The target was phosphoribosylformylglycinamidine synthase from Gammaproteobacteria, possibly a single domain of it: MMEILRGSPALSAFRINKLLARFQAANIPVSTIYAEYVHFADLNAPLGGEDRERLARLLKYGPSLSSHTPTGKLLLVTPRPGTISPWSSKATDIAHNCGLSQVVRLERGVAYYVEAGTLSADQWAVVADELHDRMMESVFDALEEGAKLFASASA

The starting binder was a 91-residue minibinder: SRLELYERLLKRNIKNARKIVKKEGLNQEKFEEIFKALAKESVEGESAEFVTAPGFVLFLQAIAIKKGILDEEIEKGFSKLYEKLQEIEDQ

Predicted structure:
């Protein structure tokens, strides 16, 4: 079973403005970008309320988030499925040391929410290219696709 | 070596975190307990991913949870550290 836990804002205002300037220079009418970390927990048993709160507090690095879902088109950037990132290995160890034995593995992505006018498919491809590393990362259009990070062809 | 780079960056983050706690008027004694504990665990965080603001604060939160001292003031301070360390990293 998998849980999705929203994290904290992933980009500073400086980096967001830098991205916006790049899109303006390319004549791509992106008006706002919001980015937050999102965590995917592969679990071998349900988390009790106390354990779930502990995991959520552990994975919240920055300011408290609104319960409101951000607006704009979602581009979920994750590590490429089929690998275990160094972050995943260490974060999972940390969760175990905090008493969260139900966690088989943690993975982390960045959820970008892009507000724009009408963009062509080619323009969206440019946006995606600016937001991820084609060699190391994948882009998805729904948070539930984070389940692919735990899909193994072997046992 | 990557271990030496990691240790240098971790020490720099702790130094910056101490300055931020003081400048923001946060409880220096309480945070110092956490910072000292983090310094003792330097060899466990060999990945460069864990010397950036999210990784550094993840370590701090884990320590506070294990010590049973995580509360609203500490969480607010960690959020401030996260924001300020990101600003330093962006420059």
């Amino acid at each position: 079973m998998m849980e999705i836990l929203r994290g904290s804002p992933a980009l500073s205002a400086f980096r967001i403005n830098k991205l916006l300037a790049r899109f303006q220079a390319a004549n791509i009418p992106v008006s706002t970008i919001y980015a937050e970390y999102v965590h995917f927990a592969d679990l071998n048993a349900p988390l009790g309320g106390e354990d779930r709160e502990r995991l959520a507090r552990l994975l919240k690095y920055g300011p408290s988030l609104s319960s409101h879902t951000p607006t704009g088109k979602l581009l979920l950037v994750t590590p490429r499925p089929g690998t275990i990132s160094p972050w995943s290995s260490k974060a999972t160890d940390i969760a175990h040391n905090c008493g969260l034995s139900q966690v088989v593995r943690l993975e982390r992505g960045v959820a970008y929410y892009v507000e724009a006018g009408t963009l062509s498919a080619d323009q969206w491809a440019v946006v995606a290219d600016e937001l991820h590393d084609r060699m190391m990362e994948s882009v998805f259009d729904a948070l539930e696709e984070g389940a692919k990070l735990f899909a193994s062809a072997s046992a | 070596s990557r271990l030496e780079l990691y240790e240098r960056l971790l020490k720099r983050n702790i130094k910056n975190a101490r300055k931020i706690v003081k400048k923001e008027g946060l409880n220096q004694e309480k945070f110092e307990e956490i910072f000292k504990a983090l310094a003792k665990e330097s060899v466990e965080g060999e990945s460069a991913e864990f010397v950036t603001a999210p990784g550094f604060v993840l370590f701090l939160q884990a320590i506070a949870i294990k010590k049973g001292i995580l509360d609203e003031e500490i969480e607010k301070g960690f959020s401030k550290l996260y924001e300020k360390l990101q600003e330093i990293e962006d420059q």

The site on the target combined a largely nonpolar patch (Leu58, Tyr61, Trp87, Ala91, Ile94, Cys98), a loop running from Lys60 to Ser64, and basic residues including Arg15, Arg57 and Lys90. The binder met it mainly through helices 3 and 4 and nearby loops. All structures and binding outcomes here were computed predictions, not measurements. Each design was made from, and compared with, the best so far, called the incumbent.

## Design 1: I65W

Binder Ile65, in helix 3, lay against target Arg54, Leu58 and Cys98. Its replacement by tryptophan was predicted to be deleterious. Trp65 no longer touched target Leu58, and binder Gln61 and Leu70 also lost contacts, suggesting that the bulky ring disturbed the local fit.

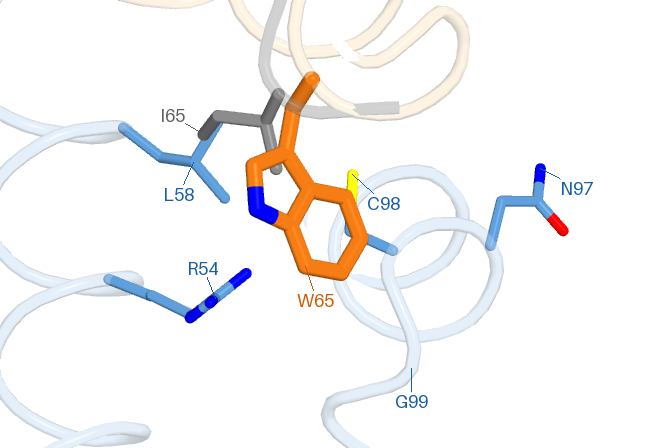
I65W near target Arg54, Leu58 and Cys98, with the old side chain gray, the new one orange and target residues blue. Only one of the repeated predictions is pictured each time, with dashes for its possible hydrogen bonds; some don't hold up in repeat predictions, and the text doesn't count them.

## Design 2: E44D and K66L

Binder Glu44, in a loop, had no steady partner, while Lys66 in helix 3 touched target Asn97 and Cys98. The pair was predicted to be neutral and was not kept. Asp44 formed a salt bridge with target Lys90 and Leu66 lost target Asn97, so gain and loss may have cancelled.

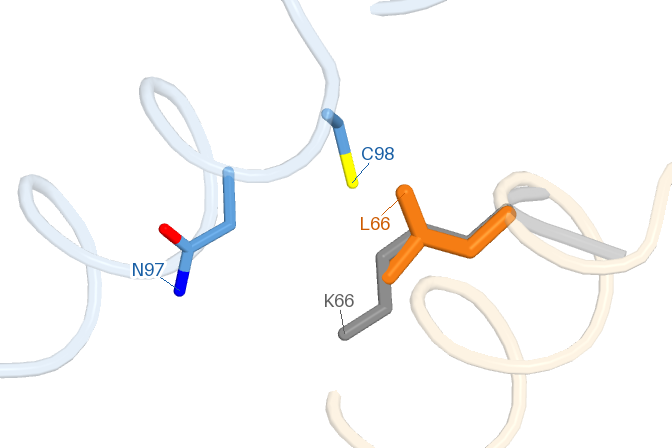
K66L beside target Asn97 and Cys98.

## Design 3: L70E and F78P

The binder's loop residue Leu70 rested against target Arg57, and Phe78 in helix 4 grazed target Tyr61. Predicted affinity fell sharply. The binder could not be placed reliably. Proline may have disrupted the helix, though its effect was not separated from the glutamate's.

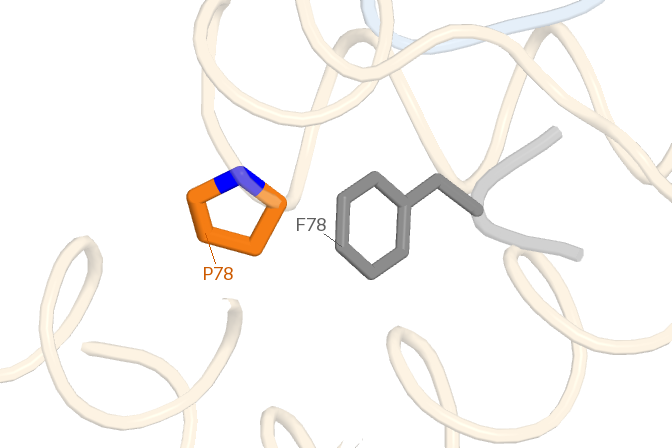
F78P, with the variant overlaid on the incumbent's pose and no target residue close enough to draw.

## Design 4: P54A and Q61V

In binder helix 3, Pro54 touched target Tyr37 and Tyr61, while Gln61 hydrogen-bonded to the target backbone at Leu58 and Lys60. The replacements were computed to be strongly unfavorable. No dependable arrangement emerged, so contacts could not explain the result or assign it to either change.

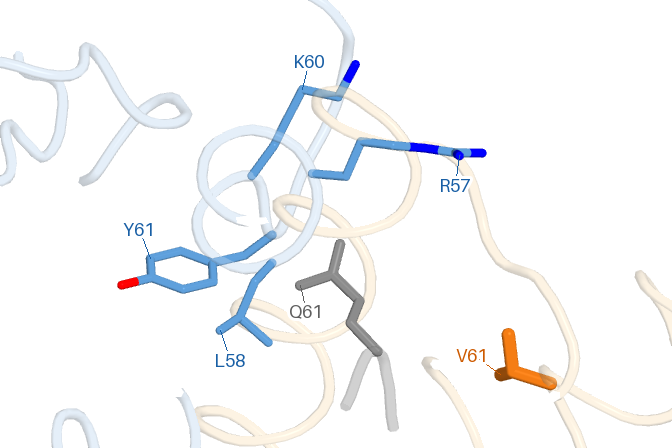
Q61V overlaid on the incumbent's pose, near target Leu58, Lys60 and Tyr61.

## Design 5: L58S

Binder Leu58, in helix 3, nestled among the target's Leu58, Tyr61 and Ile94. Serine was predicted to diminish binding greatly. The binder's placement became uncertain, probably because a small polar side chain could not fill this hydrophobic patch.

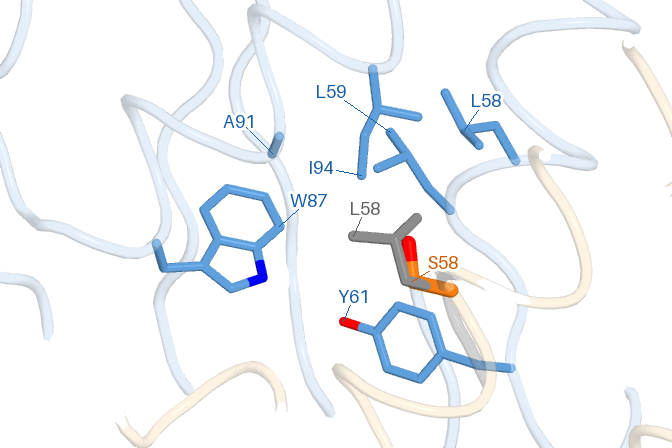
L58S among target Leu58, Tyr61 and Ile94.

## Design 6: Y82A

Binder Tyr82, in helix 4, hydrogen-bonded to the backbone of target Pro9 and touched target Tyr61 and Gly62. Alanine was predicted to be beneficial, and this design became the incumbent. Ala82 kept only the Gly62 contact, while binder Ser79 gained a hydrogen bond to target Ser64. Removing the ring may have let the helix settle better, but other packing was lost too, and contacts alone did not explain the gain.

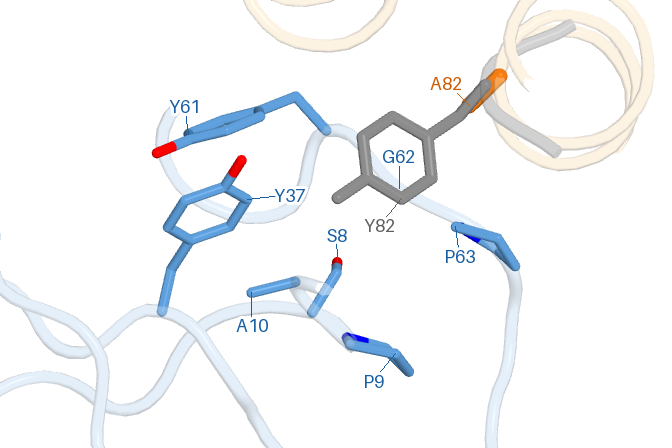
Y82A near target Pro9, Tyr61 and Gly62.

## Design 7: P54E and S79E

Binder Pro54 lay against target Tyr37 and Tyr61, and Ser79 hydrogen-bonded to target Gly62 and Ser64. Predicted affinity hardly moved, and the incumbent stayed. Glu54 kept both tyrosine contacts, while Glu79 touched target Pro63 and Ser64 without those bonds. A new salt bridge from binder Glu89 to target Arg15 perhaps compensated.

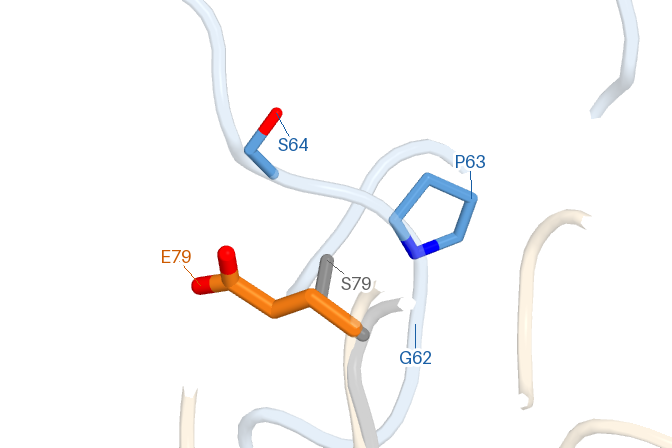
S79E beside target Gly62, Pro63 and Ser64.

## Design 8: F59Q and Q61I

In binder helix 3, Phe59 touched target Lys90 and Ile94, and Gln61 bonded to the backbone of target Leu58 and Lys60. The pair was predicted to boost binding and joined Y82A in the incumbent. Gln59 hydrogen-bonded to target Lys90, Ile61 lay against target Leu58 and Tyr61, and binder Leu58 regained target Ile94. Each side chain plausibly matched the polarity of its surroundings, but neither could be credited alone.

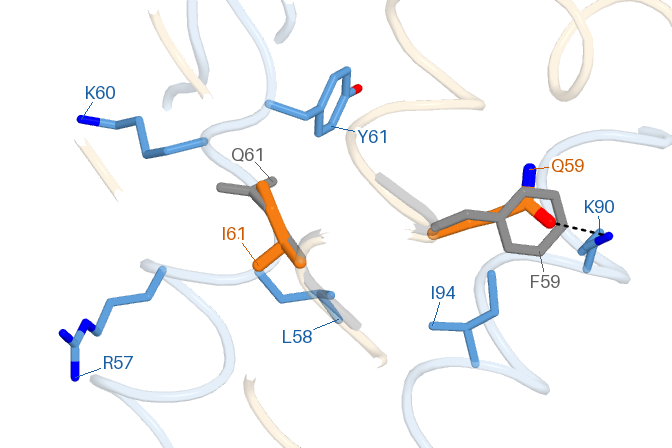
Q61I and F59Q with target Leu58, Tyr61, Lys90 and Ile94.

## Design 9: I61R

Binder Ile61 made nonpolar contact with target Leu58 and Tyr61. Arginine was predicted to be neutral, so isoleucine remained. Arg61 hydrogen-bonded to the backbone of target Arg57 and Lys60 and still touched Tyr61. These bonds may have offset lost packing, although contacts also shifted elsewhere.

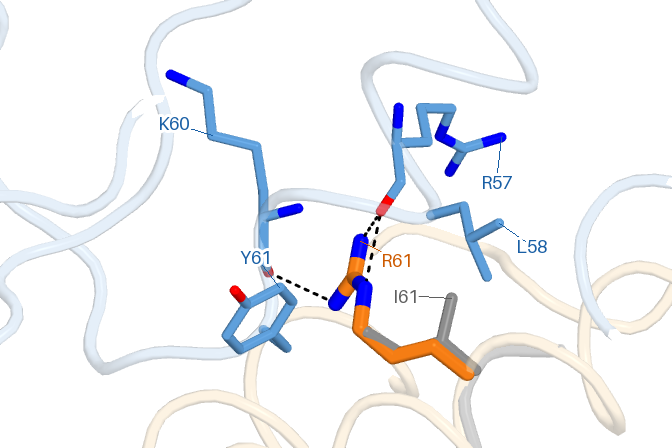
I61R near target Arg57, Leu58, Lys60 and Tyr61.

## Design 10: I65L

Binder Ile65 still touched target Arg54, Leu58 and Cys98. With leucine, predicted affinity was about the same, and the incumbent stood. Leu65 lost target Arg54 but, unlike tryptophan, kept target Leu58, suggesting that a medium aliphatic side chain suited this spot.

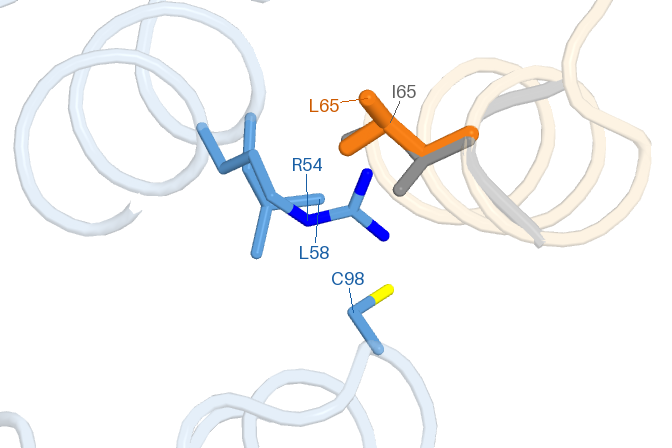
I65L beside target Arg54, Leu58 and Cys98.

## Design 11: Q59W and I61M

Binder Gln59 hydrogen-bonded to target Lys90, while Ile61 met target Leu58 and Tyr61. The combination was computed to be unfavorable. Trp59 touched the lysine without bonding, Met61 shifted from target Leu58 to Lys60, and binder Leu58 lost target Ile94. Any of these could have contributed.

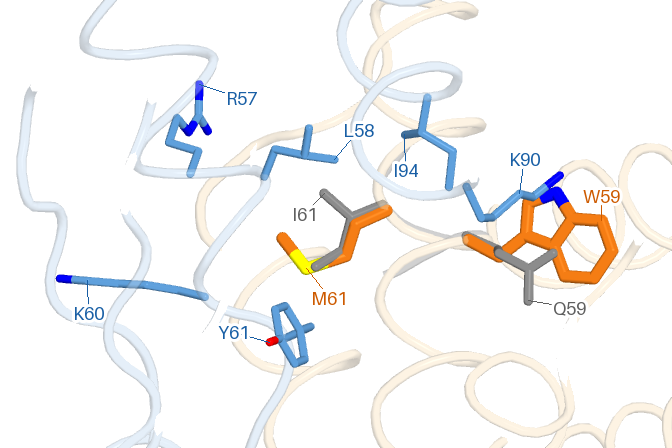
I61M and Q59W with target Leu58, Lys60, Tyr61 and Lys90.

## Design 12: A82L and D90N

In binder helix 4, Ala82 touched target Gly62. Binder Asp90 hydrogen-bonded to target Ser12, touched Phe14 and formed a salt bridge with Arg15. Predicted affinity fell steeply. Leu82 kept its glycine contact, but Asn90 only brushed target Ser12, and binder Glu46 and Gln59 lost their bonds to target Lys90. Lost charge, added bulk or both may have been responsible.

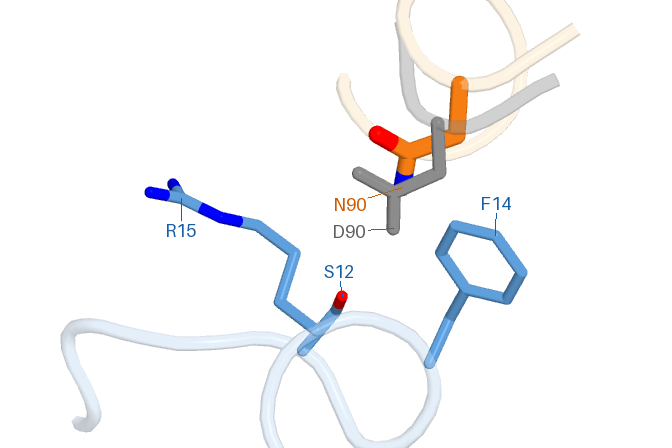
D90N near target Ser12, Phe14 and Arg15.

## Design 13: F50R and D90L

The binder's loop residue Phe50 covered target Trp87, Lys90, Ala91 and Ile94, while Asp90 engaged target Ser12, Phe14 and Arg15. These replacements were predicted to be deleterious. Arg50 found no lasting partner, and Leu90 retained only target Phe14. Removing an acid and adding a base probably suited this basic site poorly.

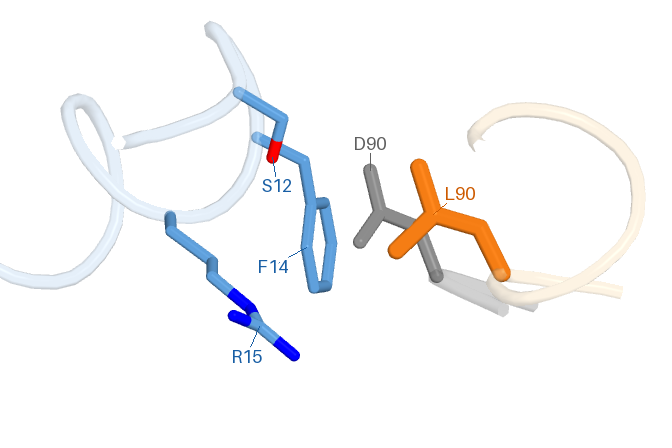
D90L near target Ser12, Phe14 and Arg15.

## Design 14: E83F

Binder Glu83, in helix 4, leaned on target Pro63. Phenylalanine was predicted to be neutral and was not adopted. It touched the same proline, so this contact apparently did not depend on charge.

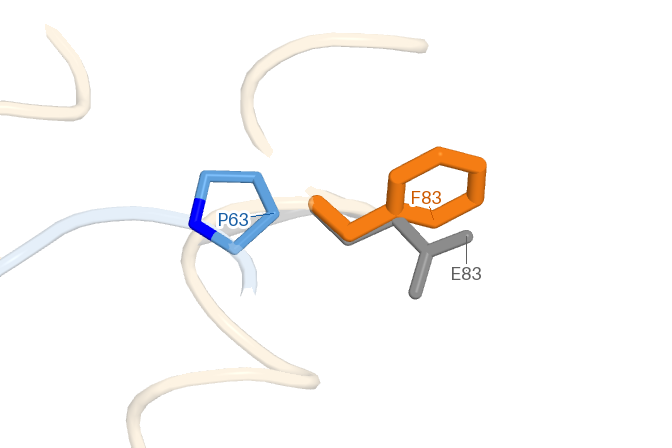
E83F beside target Pro63.

## Design 15: E49Q and E75Q

The binder's loop residue Glu49 touched target Trp87, and Glu75 in helix 4 formed a salt bridge with target Arg57. Predicted affinity held roughly steady, leaving the incumbent in place. Gln49 and Gln75 hydrogen-bonded to the backbone of target Trp87 and Lys60 respectively, possibly making up for the lost bridge.

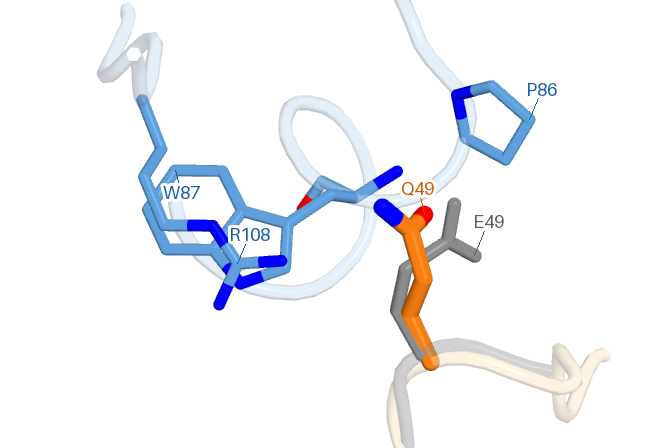
E49Q near target Pro86, Trp87 and Arg108.

## Design 16: F50A

Binder Phe50 spanned target Trp87, Lys90, Ala91 and Ile94. Alanine was predicted to be neutral and was not carried forward. Ala50 made no steady contact, while binder Glu49 gained a salt bridge with target Arg108. The ring thus seemed dispensable, suggesting that Design 13 suffered from introducing arginine, replacing Asp90, or both.

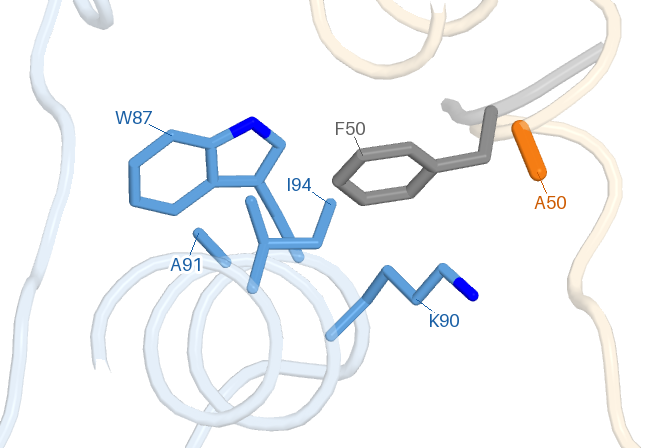
F50A beside target Trp87, Lys90, Ala91 and Ile94.

## The final design and the site's preferences

Design 8, carrying F59Q, Q61I and Y82A, was the best overall, with a confidently modelled interface and predicted binding far better than the start's: SRLELYERLLKRNIKNARKIVKKEGLNQEKFEEIFKALAKESVEGESAEFVTAPGFVLQLIAIAIKKGILDEEIEKGFSKLAEKLQEIEDQ

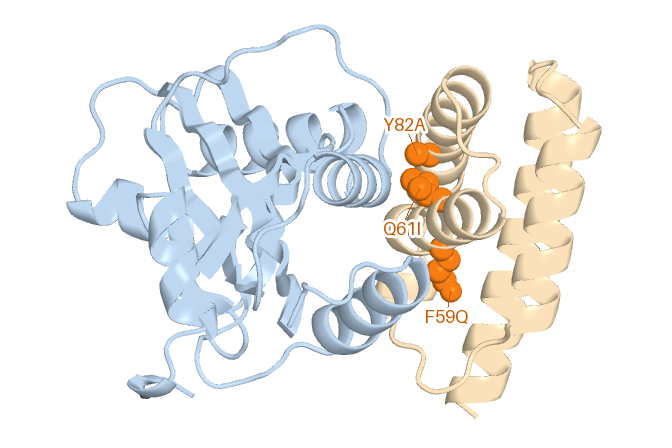
The final complex, with the target pale blue, the binder pale orange and side chains differing from the start as orange spheres.

The predictions favored a hydrophobic center on binder helix 3, with leucine at 58 against target Leu58, Tyr61 and Ile94, and isoleucine or leucine at 65. They favored glutamine at 59, facing target Lys90, together with isoleucine or arginine at 61. On helix 4, they preferred alanine to tyrosine at 82 and, on evidence from paired replacements only, aspartate at 90 beside target Ser12 and Arg15. Binder positions 49, 66, 75, 79 and 83 tolerated the changes tried, and 50 accepted alanine.

The predictions argued against a small polar residue at binder position 58 and a bulky ring at 65. Less certainly, because the changes came in pairs, they disfavored proline within helix 4, loss of the acid at 90, P54A with Q61V, and Q59W with I61M.